The surface that this nanobody covered on CdiI, a gammaproteobacterial immunity protein against a ribonuclease toxin, ran from a helix bearing both charged and nonpolar side chains, through a glycine-rich turn and a short strand, to an acidic loop. All structures were predicted, and each verdict on binding came from scoring a modelled interface, with nothing measured.

Target sequence: MSDNFRVVLDDKFLPVQVFFNAIPDRRFIDTLMAFESGSGAGFNDACCSFPGEEEFDEEPLTGVEFAIKDEKVVIGSQDFLWVLEKACKAYLDDYPSMADQIAELLPKIRAKVSSLI

Starting nanobody: DVQLVESGGGSVQAGGSLRLSCAASGKTSDIYQMGWFRQAPGKEREGVAAGRRSSGRTYYADSVKGRFTVSLDNAENTVYLQMNSLKPEDTALYYCAAIDWETSAVFIVSLWDYWGQGTQVTVSS

Here is the predicted structure of the unmutated complex.
């Protein structure tokens, strides 16, 4: 079976790549709905966190943080939205009937992310 | 293949307390978050409180902050809701829920897969 990644990124963005490829197909739209609300998600060891999700003893986030265990990277809104759109395009190759729903969600996610960063 | 069973509902006077319990059985290794929702007659189901199993982080609806406490017992696969200073407005059918992923969007009802049958809480003035 071939590996069909949603996104392939430079090694320095490994946590971002792993996160978007770890989202189960059945959870893809659910994850976008969480993003619209300014909320991250976690799948096994891969997670992302938005500004405002910090615990009371953590440093404030200046962007969207992606993590695999101890490996972390923070990316800004422009990079987040670019990789999200790539992941959505890959998802839609398999689930083209979801195009209208994703088209409604993406502008809302863009607005939410821009307000937080 | 996850079953949730609530208990602890009942009738109390305003100002009283109740403690709800919800035990999960079946494939409980898939459960990452558990929570409580409620539905009053004629209203939509709404989130009350939720907790992550991994970190223990908890979330509360504004209407219950300071009065309700959610807690998880991971060894018993059980979530609790301690409800203090109950008001007639808290009268509702309370549902336990669980999901197999982690998200801070805990009060979006459609994101929760497993549901109990509900336990009635009635608060008289």
């Amino acid at each position: 079976m071939s590996d069909n990644f949603r996104v392939v990124l430079d090694d320095k963005f490994l946590p971002v790549q792993v996160f978007f490829n770890a989202i189960p197909d059945r959870r893809f739209i659910d994850t976008l709905m969480a993003f619209e609300s300014g909320s991250g998600a976690g799948f096994n060891d891969a997670c992302c966190s938005f500004p405002g999700e910090e615990e009371f003893d953590e440093e404030p986030l200046t962007g969207v943080e992606f993590a695999i265990k101890d490996e972390k990277v923070v990316i800004g809104s422009q990079d987040f939205l670019w990789v999200l759109e790539k992941a959505c395009k890959a998802y839609l190759d398999d689930y083209p009937s979801m195009a209208d729903q994703i088209a409604e969600l993406l502008p809302k996610i863009r607005a939410k992310v821009s307000s937080l960063i | 293949d996850v079953q949730l069973v609530e208990s602890g509902g009942g009738s109390v006077q305003a100002g009283g307390s109740l403690r709800l319990s919800c035990a999960a059985s079946g494939k409980t290794s898939d459960i990452y978050q558990m929570g409580w929702f409620r539905q009053a007659p004629g209203k939509e189901r709404e989130g009350v409180a939720a907790g992550r199993r991994s970190s223990g982080r908890t979330y509360y609806a504004d209407s219950v902050k300071g009065r309700f406490t959610v807690s998880l017992d991971n060894a018993e696969n059980t979530v609790y809701l301690q409800m203090n200073s109950l008001k007639p407005e808290d009268t509702a059918l309370y549902y336990c829920a669980a999901i197999d992923w982690e998200t801070s969007a805990v009060f979006i009802v459609s994101l929760w897969d497993y549901w109990g049958q509900g336990t009635q809480v009635t608060v008289s003035s």

Residues were numbered sequentially along each chain, without an antibody numbering scheme. Every change was made in the nanobody, and each design was compared with its parent, the best design up to that point.

In the starting model, CDR3 supplied most of the interface. Its D100, W101, L111 and D113 met the target helix around R26, R27 and D30, while its residues 102 to 105 followed the target's turn and strand from S39 to G42. From CDR2, R57 reached the target's acidic loop.

Design 1 combined Y32H in CDR1 with T103S in CDR3 and scored below the parent. Y32 had only grazed target N44, whereas T103 had hydrogen-bonded to the backbone of target G40. Serine retains a hydroxyl that could serve the same purpose, but the variant had no reliable predicted pose, and the loss could not be assigned to either change.

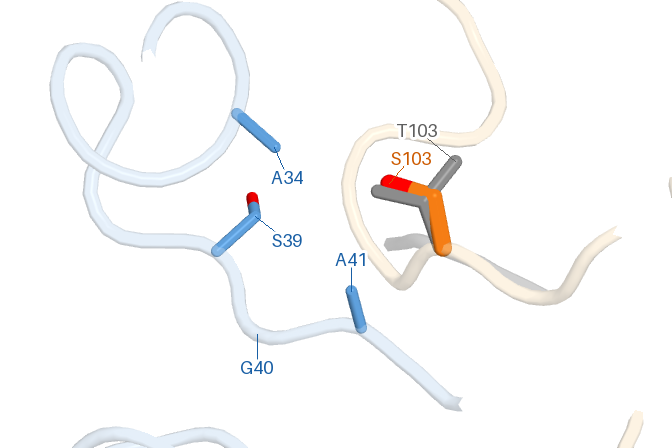
T103S beside target A34, S39, G40 and A41, with the old side chain in gray, the new one in orange and target residues in blue. Throughout, dashed lines are the polar contacts of just the one model drawn; the text follows the consensus of the predictions, so the two can differ.

Design 2, with W101L and T103L in CDR3, also scored below the parent. W101 had lain against target R27, D30, T31, A41 and F43, spanning helix and strand. Leucine offers less surface than an indole ring and cannot make the threonine's hydrogen bond. Either shortfall might explain why no dependable complex emerged.

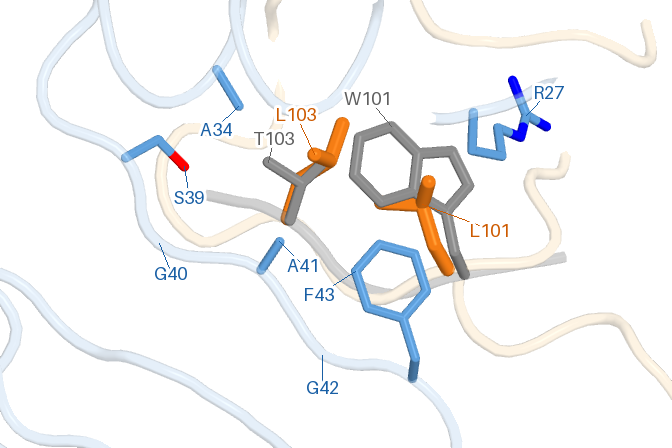
W101L and T103L with target R27, A34 and S39 through F43.

R57S in CDR2 and I108M in CDR3 put design 3 below the parent. R57 had rested against target E55, formed a salt bridge with it and hydrogen-bonded to the backbone of target E53, while I108 had just brushed target M33 and S37. The new pose was uncertain. Serine lacks arginine's reach and charge, making it the likelier cause, though it was not tested alone.

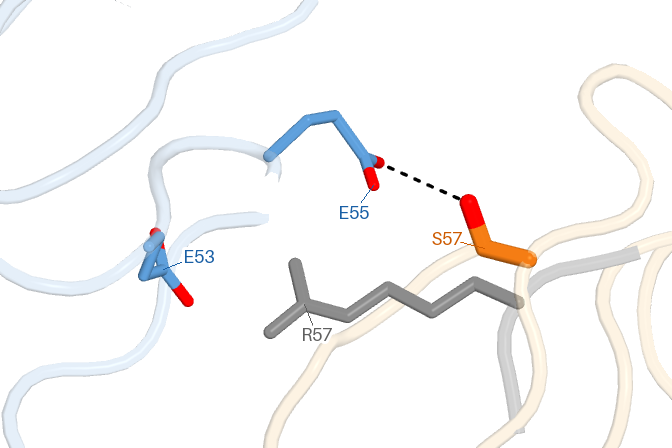
R57S next to target E53 and E55.

Design 4 carried E102D, T103P and D113E, all in CDR3, and scored about level with the parent. D102 preserved the main-chain hydrogen bond with target G42, and E113 preserved the salt bridge with target R27. Proline gave up the bond to target G40, but binder S104 gained hydrogen bonds to that backbone and to target S39. Meanwhile, binder R57 lost its bond to target E53, and binder A105 and L111 lost their packing on the helix. Gains and losses appeared to balance, and the parent was retained.

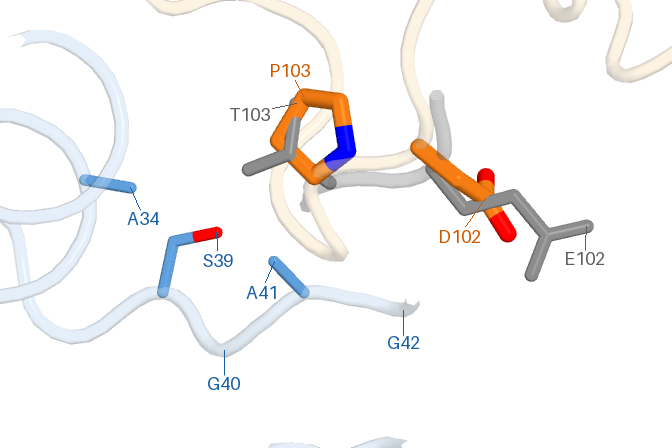
T103P and E102D along target A34 and S39 through G42.

With D100N, S104G and A105D in CDR3, design 5 fell below the parent and could not be placed with confidence. D100 had formed salt bridges with target R26 and R27, S104 had touched target S39 and hydrogen-bonded to target E53, and A105 had sat against target A34. The design removed one charge from beside the arginines and added another at a nonpolar contact, so more than one explanation was plausible.

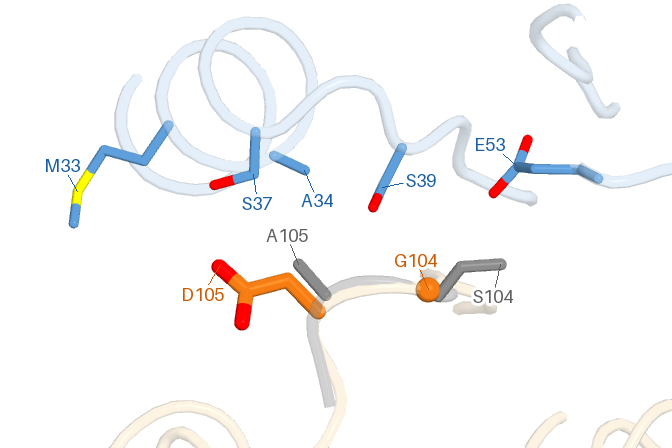
A105D and S104G near target M33, A34, S37, S39 and E53.

The single change T103V left design 6 below the parent, without a trustworthy pose. Valine resembles threonine in shape but has no hydroxyl to offer the backbone of target G40. The missing bond probably mattered, although design 4 had tolerated proline here, perhaps because binder S104 took over the bond in that model.

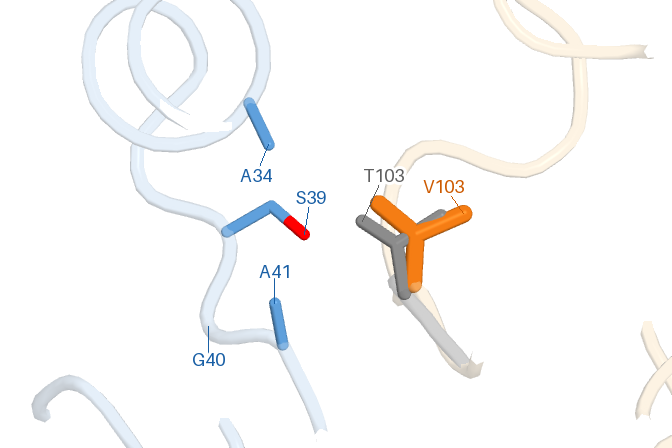
T103V facing target A34, S39, G40 and A41.

Design 7 paired R57K with L111Y and scored below the parent. Lysine kept the positive charge near target E53 and E55 but lacked arginine's broad hydrogen-bonding group. Tyrosine brought a larger ring to the place where leucine had packed on target D30. The prediction did not settle on a pose, and the two effects could not be separated.

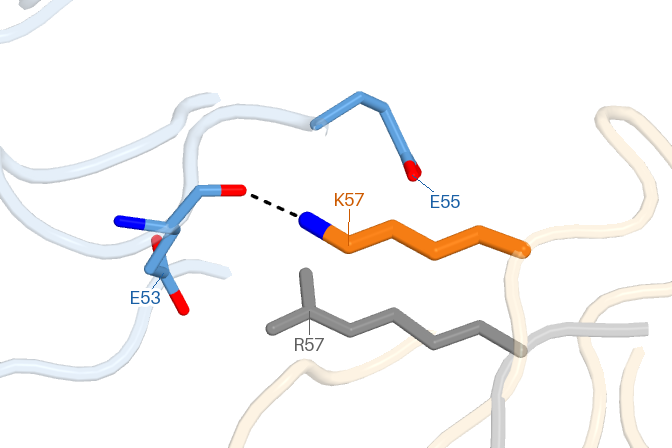
R57K opposite target E53 and E55.

D100N alone, in design 8, scored below the parent and likewise gave an uncertain pose. Asparagine is nearly the same size as aspartate but is neutral, which suggested that the charge pairing with target R26 and R27 was what this position supplied. This change might also have sufficed to explain design 5.

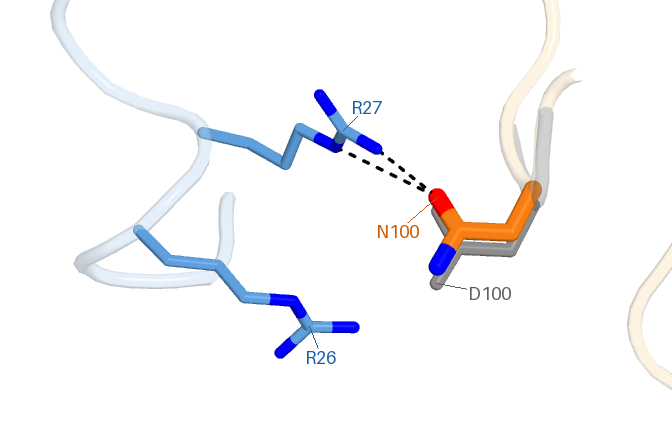
D100N beside target R26 and R27.

Design 9 introduced T103P, I108Y and S110G into CDR3, and its score was below the parent's. Proline again removed the hydroxyl that had bonded to target G40, while I108 and S110 had made only glancing contact near target M33. No reliable pose was obtained. Because proline had been tolerated with other partners, the old contacts did not identify a cause.

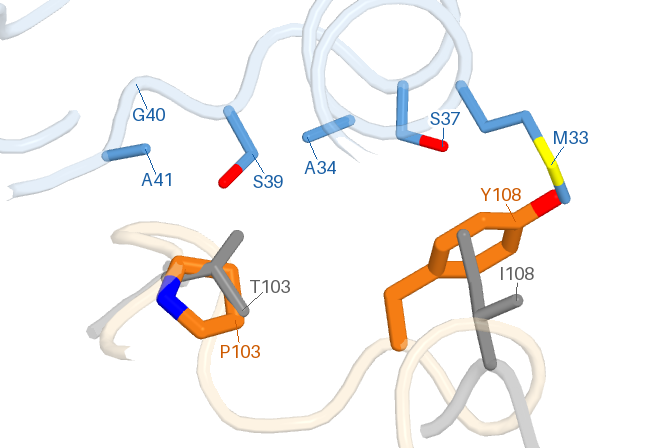
T103P and I108Y among target M33, A34, S37, S39, G40 and A41.

Design 10 made one change in CDR1, Y32Q, and scored above the parent. Where tyrosine had scarcely reached target N44, glutamine hydrogen-bonded to it. A flexible amide that can both donate and accept hydrogen bonds probably suited the asparagine better than a rigid ring. This design became the parent.

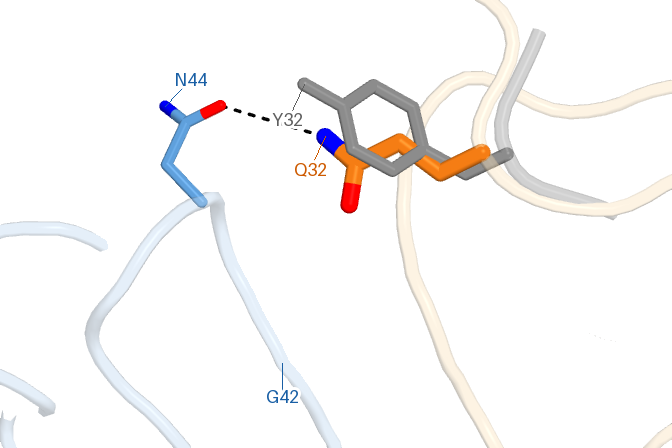
Y32Q with target G42 and N44.

D100V and S104K brought design 11 far below the new parent. Valine could not pair with target R26 and R27, and lysine replaced a small residue that had hydrogen-bonded to target E53. Although lysine might seem suited to that acidic neighbor, no credible pose resulted. The loss of D100 was already known to be costly, so the lysine's own effect remained unclear.

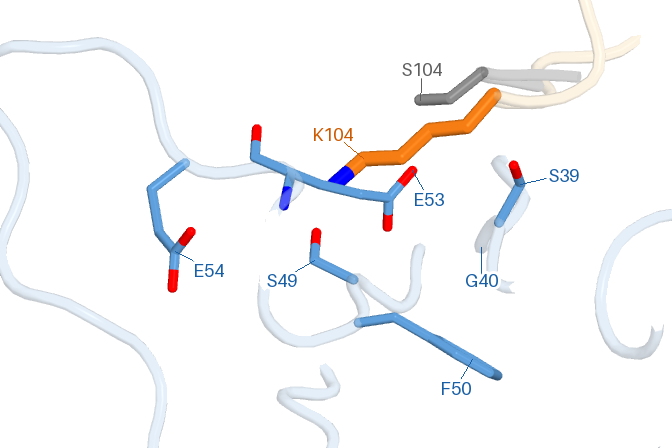
S104K laid onto the parent's pose, near target S39, G40, S49, F50, E53 and E54.

Design 12, with S54D in CDR2 and S104G in CDR3, scored above the parent. Binder position 54 had no persistent target contact before or after. Glycine gave up the hydrogen bond to target E53 and only skimmed target S39, G40 and E53, so the contacts did not explain the gain. Glycine may have let the loop fit the turn more easily, but an indirect effect of D54 was also possible. Both changes were carried forward.

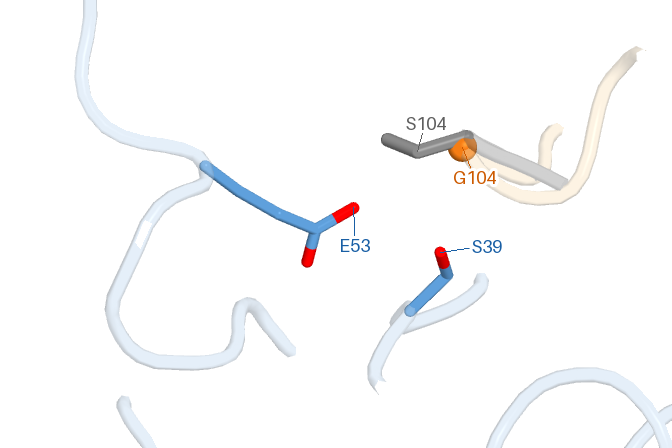
S104G between target S39 and E53.

Design 13 made G104S, V106P and L111N in CDR3 and landed far below the parent, with its pose unresolved. Serine had been accommodated at 104 earlier, and V106 had no lasting target contact, though proline could have distorted the loop. L111 had packed against target D30 and M33, a role for which the smaller, polar asparagine seemed poorly suited.

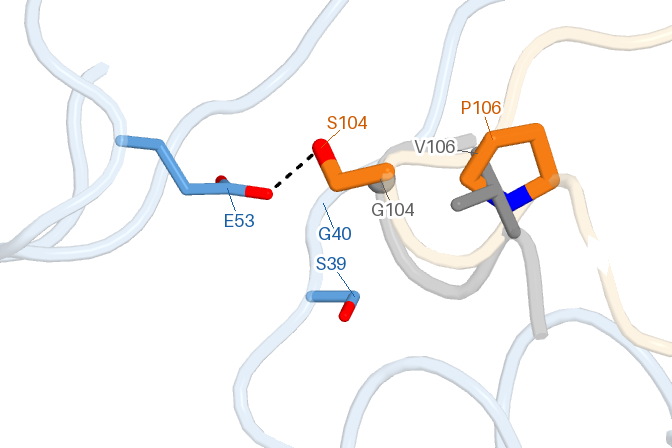
G104S and V106P near target S39, G40 and E53.

For design 14, G104E and D113S gave a score far below the parent's. Glutamate put a negative charge where glycine had lain close to target E53, and serine removed the acid that had paired with target R27. Both changes were plausibly unfavorable, but without a dependable pose neither could be singled out.

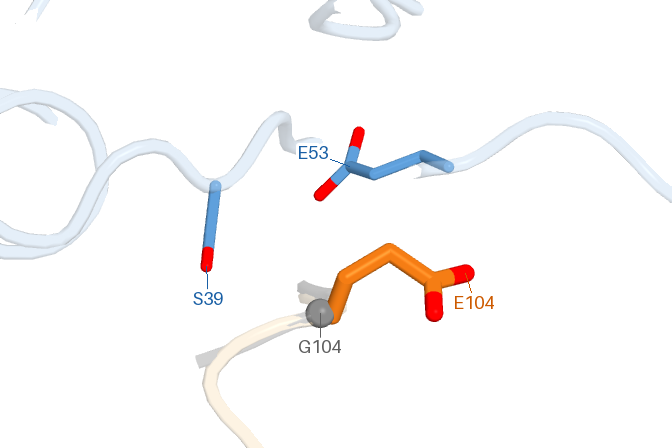
G104E next to target S39 and E53.

Design 15 combined R57F, T103Y and G104A and also scored far below the parent. Phenylalanine could not reproduce the salt bridge with target E55, tyrosine put a bulky ring where threonine had bonded to target G40, and alanine added a methyl group beside the same turn. The modelled placement was unreliable, leaving each contribution unknown.

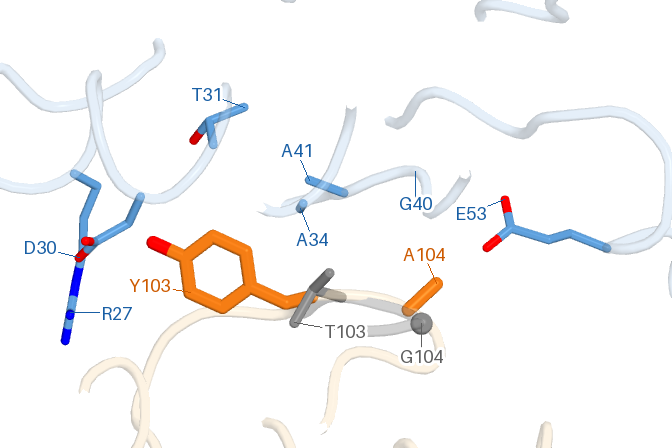
T103Y and G104A with target R27, D30, T31, A34, G40, A41 and E53.

D100P, G104P and L111W placed design 16 far below the parent, again without a convincing complex. The acid facing target R26 and R27 was gone, two prolines constrained CDR3, and tryptophan may have crowded the leucine's site on target D30 and M33.

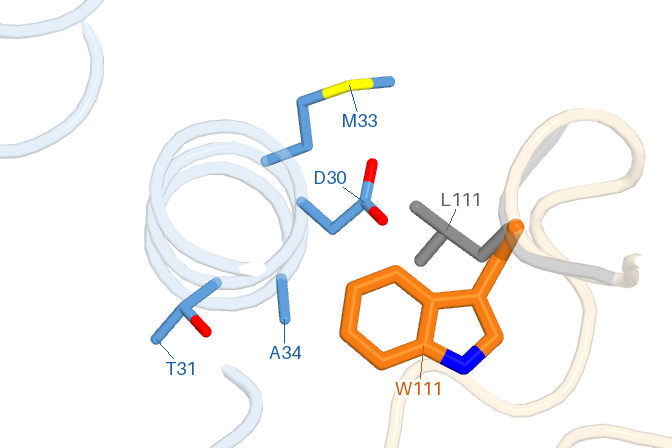
L111W laid onto the parent's pose, against target D30, T31, M33 and A34.

Design 17 carried E102W, S110N and D113E in CDR3 and scored above the parent. W102 kept the main-chain bond and packing at target G42 and extended its contact to target A41 and C47. N110 lost serine's faint contact with target M33, while E113 maintained the salt bridge with target R27. In addition, binder Q32 hydrogen-bonded to both the side chain and backbone of target N44, and binder T103 packed on target A41. An indole covering these small strand residues was the most plausible source of the gain, although it was not isolated. All three changes were kept.

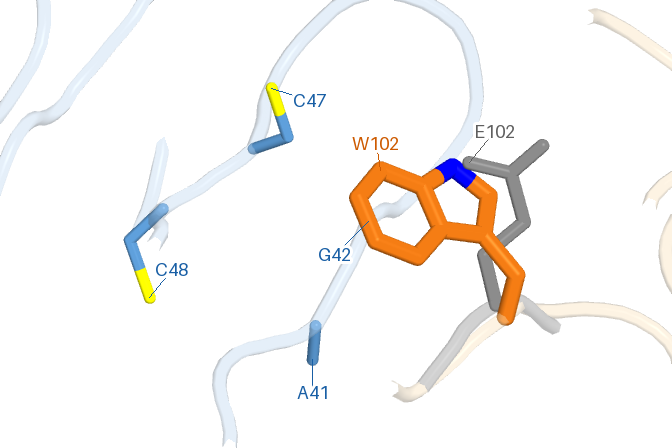
E102W over target A41, G42, C47 and C48.

Design 18, with G104L and E113D, scored far below the parent and had no secure pose. In the parent, G104 had made a main-chain hydrogen bond with target G40, an approach that leucine might obstruct. Aspartate at 113 had paired with target R27 in earlier designs, so suspicion fell mainly on leucine, without proof.

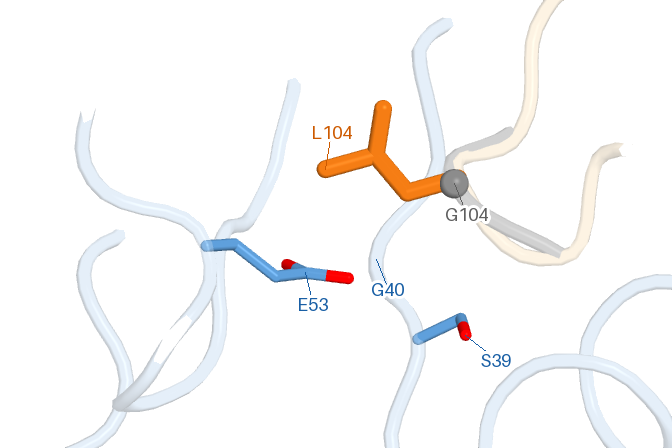
G104L beside target S39, G40 and E53.

Design 17 was the best overall, differing from the start by Y32Q, S54D, E102W, S104G, S110N and D113E. It scored far above the starting nanobody, although its predicted interface was only moderately confident.

Final nanobody: DVQLVESGGGSVQAGGSLRLSCAASGKTSDIQQMGWFRQAPGKEREGVAAGRRDSGRTYYADSVKGRFTVSLDNAENTVYLQMNSLKPEDTALYYCAAIDWWTGAVFIVNLWEYWGQGTQVTVSS

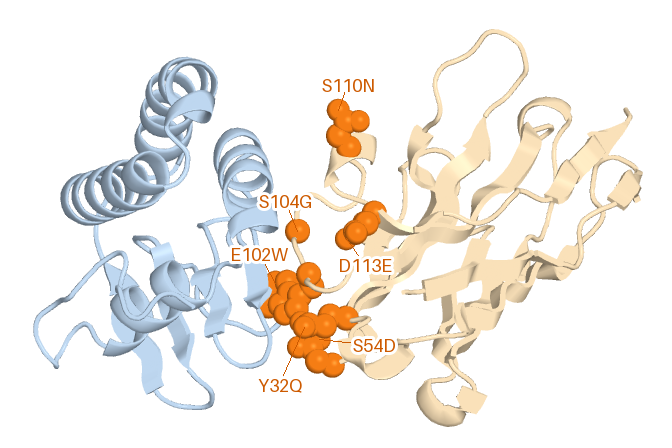
The final complex, with the target in pale blue, the nanobody in pale orange and side chains that differ from the start as orange spheres.

Taken together, the predictions favored a binder with complementary charges at both ends of the site: aspartate at 100 facing target R26 and R27, an acid at 113 facing target R27, and arginine at 57 facing target E53 and E55. Between these, the preferred model used tryptophans at 101 and 102 to cover the target's helix and strand, alanine at 105 against target A34, and leucine at 111 against target D30 and M33. The target's exposed backbone from S39 to G42 was met by hydrogen bonds from binder residues 102 to 105, with threonine at 103 and glycine at 104, while glutamine at 32 engaged target N44.

Single changes gave the firmest evidence, favoring Q32 and arguing against neutral asparagine at 100 or valine at 103. From combined changes alone, the predictions also discouraged replacing binder R57, W101 or L111, removing the acid at 113, or placing a large side chain at 104.